The target is the AMP-dependent ligase C-terminal domain-containing protein from Thermalbibacter longus.

Target sequence: MGRVDDMFIVQGVNVFPSAVADVIASFKPRTTGEFQIRLPASGTRVDPPVPILVECGPQAGDLDELKRALQEAIRMKLIFRADVALVPQGELAPTGAMKRKVVVRADG

Starting nanobody, numbered sequentially along the chain: QVQLVESGGGLVQAGGSLRLSCAASGFTSSIEYTAWYRQAPGKEREWVAAIIRIIGEPKYADSVKGRFTISRDNAKNTVYLQMNSLKPEDTAVYYCYVYVNRHYWGQGTQVTVSA

Co-folded model of the target and the binder:
Amino acid sequence: MGRVDDMFIVQGVNVFPSAVADVIASFKPRTTGEFQIRLPASGTRVDPPVPILVECGPQAGDLDELKRALQEAIRMKLIFRADVALVPQGELAPTGAMKRKVVVRADG
Amino acid sequence: QVQLVESGGGLVQAGGSLRLSCAASGFTSSIEYTAWYRQAPGKEREWVAAIIRIIGEPKYADSVKGRFTISRDNAKNTVYLQMNSLKPEDTAVYYCYVYVNRHYWGQGTQVTVSA
Repeated sequence: MGRVDDMFIVQGVNVFPSAVADVIASFKPRTTGEFQIRLPASGTRVDPPVPILVECGPQAGDLDELKRALQEAIRMKLIFRADVALVPQGELAPTGAMKRKVVVRADG
Repeated sequence: QVQLVESGGGLVQAGGSLRLSCAASGFTSSIEYTAWYRQAPGKEREWVAAIIRIIGEPKYADSVKGRFTISRDNAKNTVYLQMNSLKPEDTAVYYCYVYVNRHYWGQGTQVTVSA
């Protein structure tokens, strides 16, 4: 059994990327379900707000309202604060031979 | 009031370069997302390049990687698209796009690349 995504810790809360995926998917079709969690180059402990890219659909509506709704849903369900940046459809398309990565670390 | 003004388009030979500018004014908060899109005659508008506030690293469509560079001057609230090694298939109207609290689109600037 291999791990595809790693857990990270926000102020003592264990966060599993699959739980984030469930919240993002619950907003379809306002979102596409594609997302990326952007973490610093090293370490499992992350200071809030946690940067998360979320891909919106062509009919996402008011982006400010969607961003706020996503951030509130994450806070209520997953107990951490996220800084959501909504990106246009296609922005988070897989590259090369890799399947979609949902946790992306900054290059060090 | 919010305004986006694109400039820098024009006619250029294949292999040439152009630099597009998008001057943004009227914003009272940081720009979350800025991007360039383009629309060729008879085609849908397509994404070209973006800068996203929370990651800082630019992103590019595969068709322009290595040839185009997006950059931002935060002091001037201006976004640039440096387009090198231009090809006839780059011919399109280029649109500046900015997200702050809602979608903002510029009026577009024409880029024409002749063989």

All structures and outcomes here are computed predictions, and none comes from a binding experiment.

The first mutant combines Y33P in CDR1 with N101T in CDR3, and it ranks worse than the starting nanobody. Neither sequence settles into a reliable pose, so contacts cannot explain the difference. The starting sequence remains the template, the best design so far.

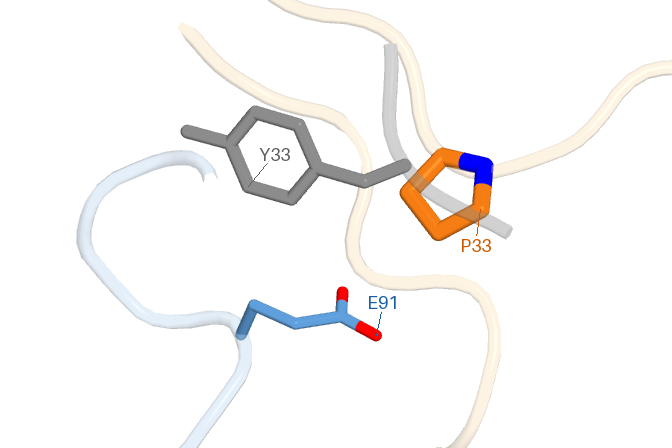
Y33P near target E91, with the old binder laid onto the new pose (old side chain gray, new orange, target residues blue). Throughout, dashed lines are the polar contacts of just the one model drawn; the text goes by what most predictions agree on, which may be fewer bonds.

Pairing Y33F with I55V in CDR2 gives a predicted loss. The mutations remove a hydroxyl and a methyl group, respectively, but the placement on the target stays uncertain and neither can be singled out.

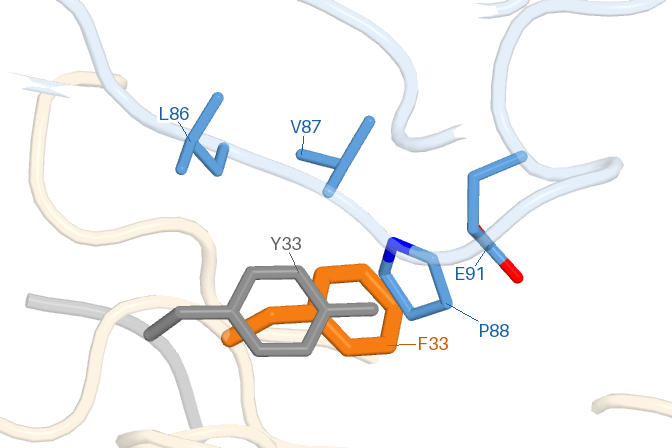
Y33F with target L86, V87, P88 and E91.

Y33H, A50E, I55W and H103V together are computed to be unfavorable. This mutant alters all three CDRs and still has no dependable pose from which to read a cause.

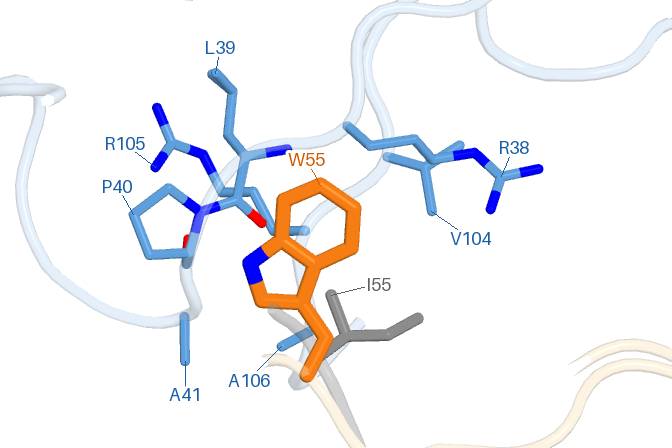
I55W near target R38–A41 and V104–A106, with the old binder laid onto the new pose.

I55V on its own ranks better and becomes the template. A credible pose now emerges, with V55 resting against target R38 and L53. A compact hydrophobic group plausibly suits the leucine and the aliphatic stem of the arginine. Since the same mutation ranked worse alongside Y33F, the hydroxyl of binder Y33 appears to matter.

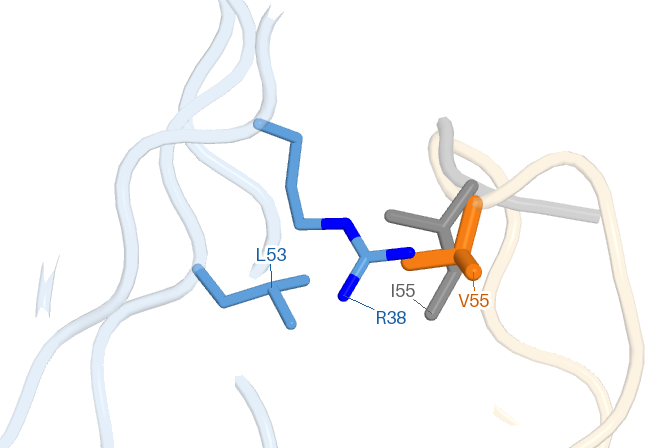
I55V with target R38 and L53.

Adding E32D in CDR1 and V100S in CDR3 brings a large predicted gain, and both are carried forward. E32 already forms a salt bridge with target K67. The shorter D32 keeps it, while also packing against target A85 and hydrogen bonding to the backbone of L86. New hydrogen bonds also join binder S30 to target K67, and binder R53 to the backbone of target V84. Position 100 only grazes target L63 before and after. The contacts suggest that aspartate draws CDR1 closer to the target strand, although the two mutations are not tested separately.

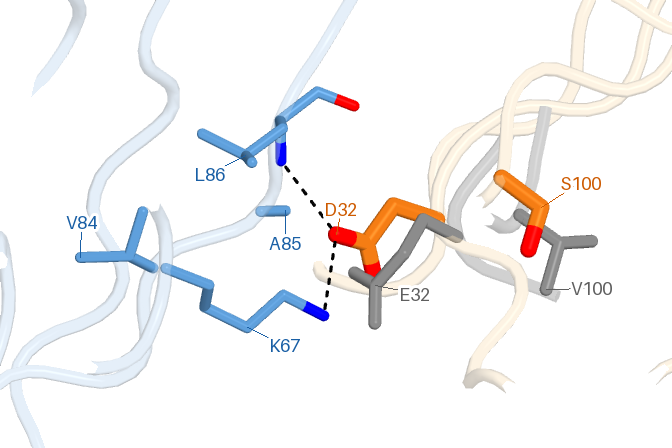
E32D and V100S with target K67, V84, A85 and L86.

S100A leaves the ranking about level, and the template keeps serine. Either side chain just brushes target L63, so the hydroxyl seems to contribute little.

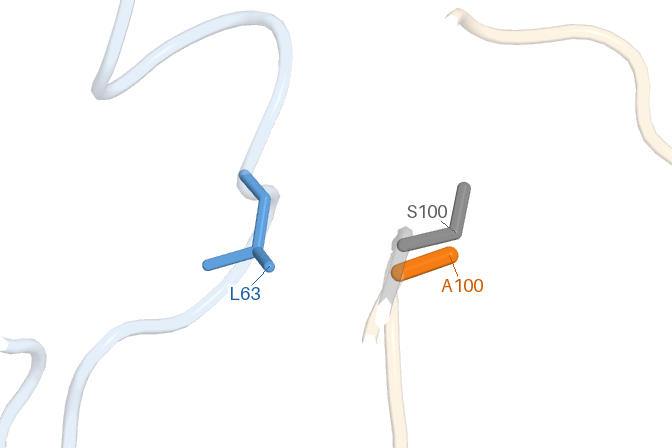
S100A with target L63.

R53V in CDR2 ranks worse. The arginine lies near the like charge of target K67, but it makes a salt bridge with target D83 and a hydrogen bond to the V84 backbone. Valine makes no lasting contact. Binder I54 picks up packing on target D83, while binder Y33 and I52 lose theirs on target V87, and I52 also leaves target E91. In this template, the cost may come from both the lost polar bonds and the looser packing nearby.

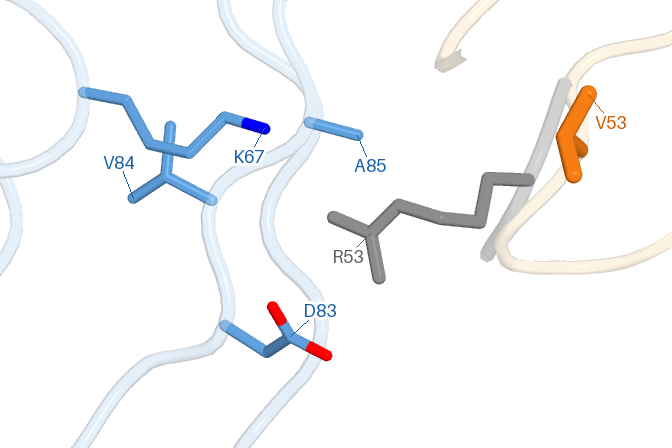
R53V with target K67, D83, V84 and A85.

With I54L and G56D, the prediction is essentially unchanged, and neither is kept. Like isoleucine, L54 lies against target P51, L53 and A85, though it trades target I52 for D83. Position 56 stays clear of the target as either glycine or aspartate, which may be why the added charge is tolerated.

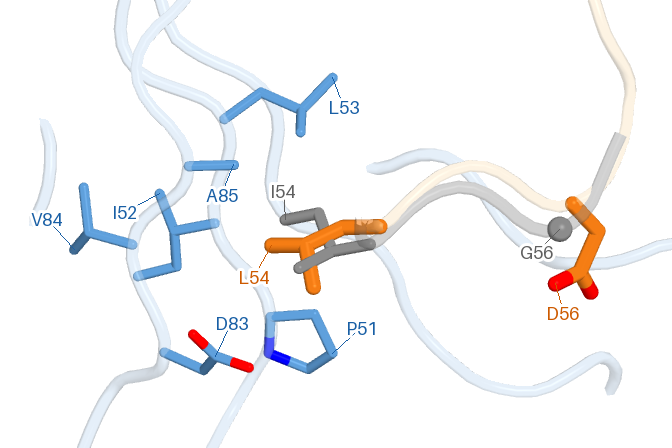
I54L and G56D with target P51–L53 and D83–A85.

R53Y produces a large predicted loss. Tyrosine gives up the bonds to target D83 and V84 and finds no stable partner. Binder I54 again gains contact with D83 but leaves target I52 and L53, and binder I52 leaves target E91. The bulky ring may disturb how CDR2 sits.

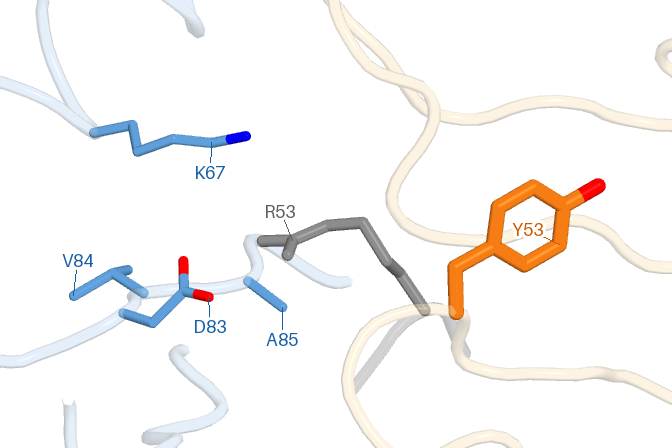
R53Y with target K67, D83, V84 and A85.

The combination of T34M, R53V, Y99I and S100A is computed to be favorable, and all four enter the template. In CDR3, I99 retains the tyrosine's packing on target L86, V87 and P88 but no longer reaches C56 or L63. Binder N101 gains a backbone-to-backbone hydrogen bond with target L63, and A100 lightly touches L63 and D64. Position 34 has no persistent target contact before or after.

V53 again forfeits the arginine's bonds. Binder I54 shifts from target I52 and L53 toward D83, and binder K59 replaces binder I52 in packing on target E91. Because R53V alone was unfavorable and S100A neutral, the gain probably involves Y99I, T34M or an interplay among the mutations. A smaller residue at 99 might let the CDR3 backbone approach the target helix, but no mutant isolates that effect.

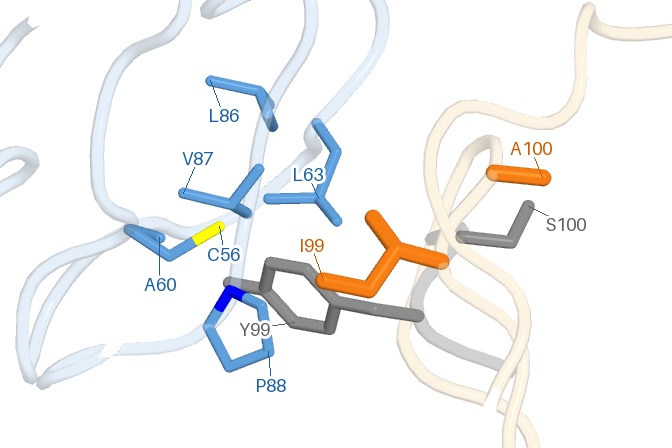
Y99I and S100A with target C56, A60, L63 and L86–P88.

A mutant carrying S29Q, D32V, E57K and N101K ranks far worse, and it no longer adopts a reliable pose. In the template, S29 hydrogen bonds to target D64, D32 pairs with target K67, E57 pairs with target R38, and N101 bonds through its backbone to target L63. Removing one acid and reversing the charge of the other probably spoils the match to these basic target residues, though the blame cannot be divided.

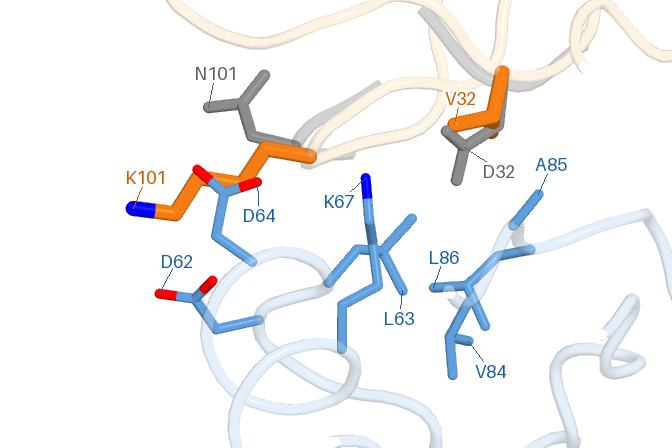
D32V and N101K with target D62–D64, K67 and V84–L86, the mutant laid onto the template's pose.

Y33S with I99Y is computed to be strongly unfavorable, again leaving the pose undefined. Template Y33 covers target V87, P88 and E91 and hydrogen bonds to E91, while I99 packs on target L86 to P88. Serine is probably too short to stand in for the ring. Tyrosine at 99 was compatible with a well-defined pose earlier, which casts more suspicion on Y33S without proving it responsible.

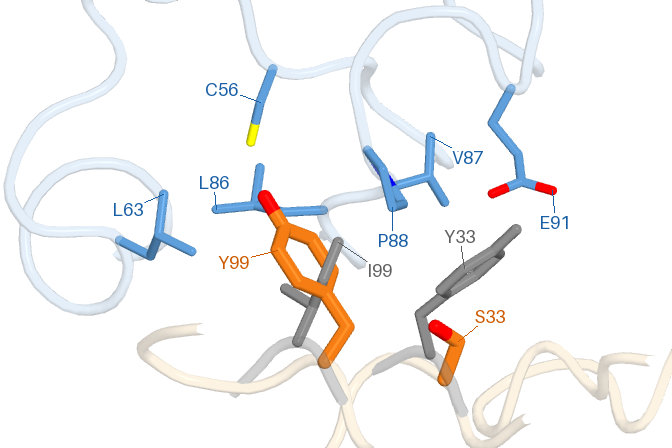
I99Y and Y33S with target C56, L63, L86–P88 and E91.

Restoring serine with A100S makes no appreciable difference to the ranking, so alanine stays. Both residues merely skim target L63 and D64, consistent with the earlier swap in the other direction.

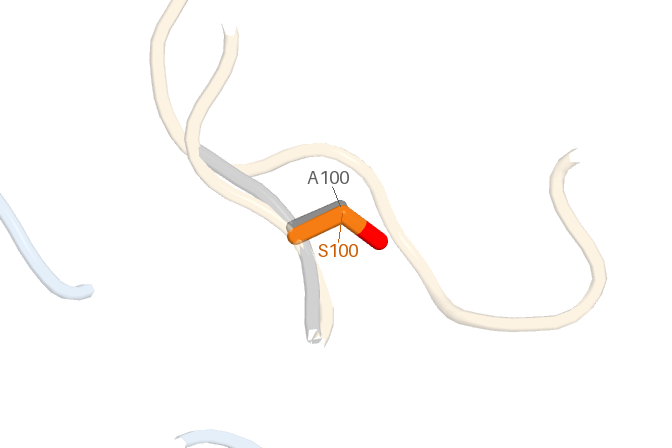
A100S, with no target residue close enough to be drawn.

For D32S with I52V, the result is a predicted loss. S32 preserves the contact with target A85 and the hydrogen bond to the L86 backbone, but loses both the salt bridge and the packing with K67. V52 touches target L53 and V87 just as isoleucine does, while binder K59 stops packing on target E91. The missing charge at 32 is the likelier cause, though the shorter side chain at 52 may contribute.

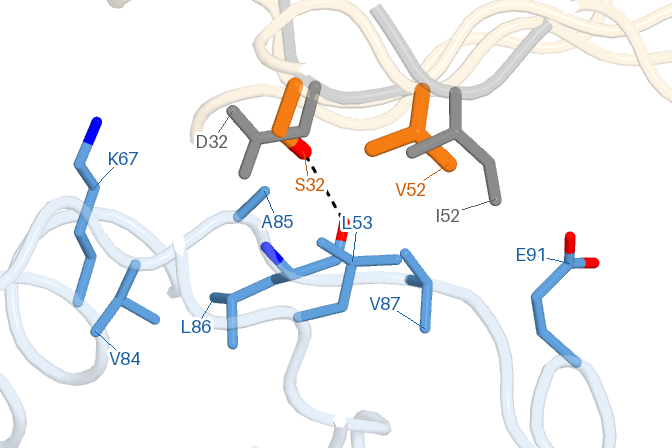
D32S and I52V with target L53, K67, V84–V87 and E91.

D32V alone ranks far worse. Valine still packs on target A85, but it can neither pair with K67 nor accept a side-chain hydrogen bond from the L86 backbone. Binder S30 also loses its bond to K67, and binder H103 leaves target C56. New packing of binder I54 on target L53 does not compensate. Read alongside the serine mutant, this suggests that both the charge and the hydrogen bonding of D32 matter.

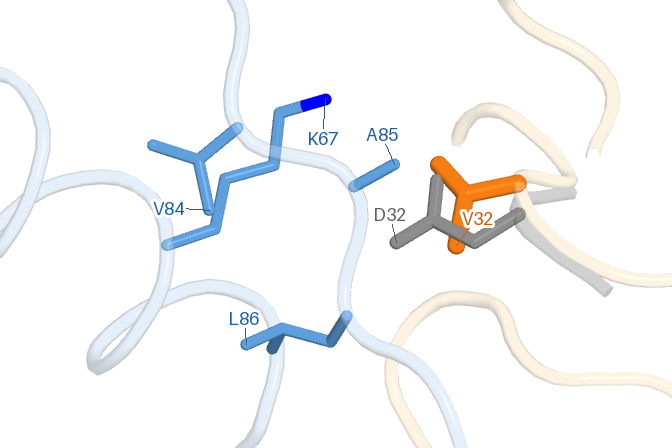
D32V with target K67, V84, A85 and L86.

Combining S29A, D32T, Y97P and I99A leads to a large predicted loss, with no trustworthy pose. The mutations remove the hydroxyl that bonds to target D64, the charge facing K67, the ring on P88 and most of the side chain covering L86 to P88. Proline may also distort the binder strand leading into CDR3. Any of these could contribute.

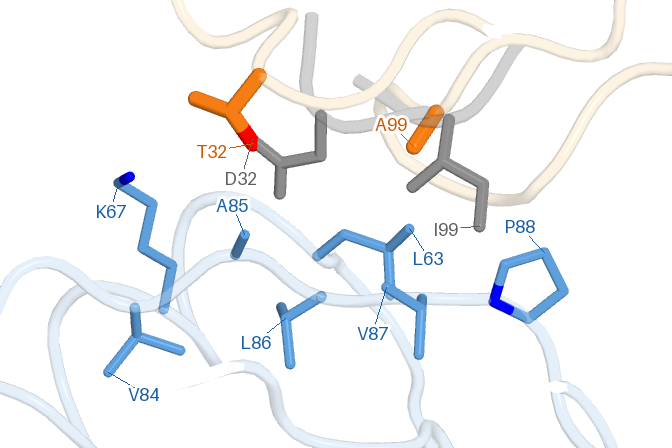
D32T and I99A with target L63, K67 and V84–P88.

The best design overall carries E32D, T34M, R53V, I55V, Y99I and V100A relative to the start. It ranks far better than the starting nanobody, and its interface is predicted with confidence.

Final sequence: QVQLVESGGGLVQAGGSLRLSCAASGFTSSIDYMAWYRQAPGKEREWVAAIIVIVGEPKYADSVKGRFTISRDNAKNTVYLQMNSLKPEDTAVYYCYVIANRHYWGQGTQVTVSA

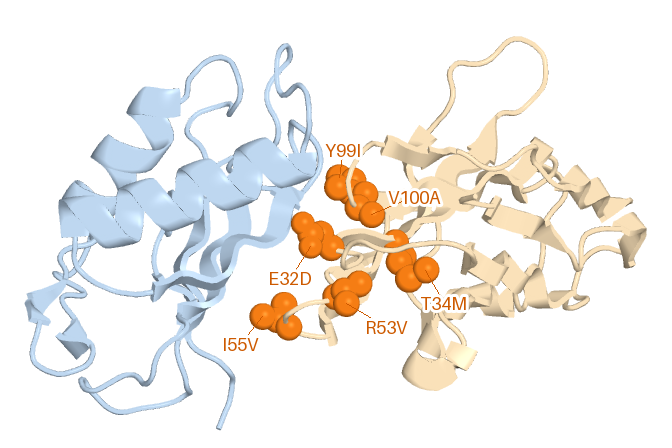
The final complex, with the target pale blue, the binder pale orange and side chains that differ from the start as orange spheres.

The predictions favor a binder that covers the target stretch from A85 to P88 and satisfies the charges around it. The clearest preference is for aspartate at binder position 32, which reaches both target K67 and the L86 backbone. Tyrosine is favored at 33, where it packs on target V87 and P88 and hydrogen bonds to E91. Binder I52, I54, Y97 and I99 supply further hydrophobic cover, and valine ranks above isoleucine at 55, against target R38.

Around this core, the model pairs binder S29 with target D64, S30 with K67, E57 with R38 and K59 with E91, while binder N101 and H103 sit against target L63. These contacts look worth preserving, although none is tested alone. Position 100 accepts alanine or serine, and leucine at 54 is tolerated together with aspartate at 56. Position 53 depends on context: arginine ranks above valine in a direct comparison, yet the best design has valine. The predictions argue against a neutral residue at 32, tyrosine at 53 and, less directly, any replacement of Y33.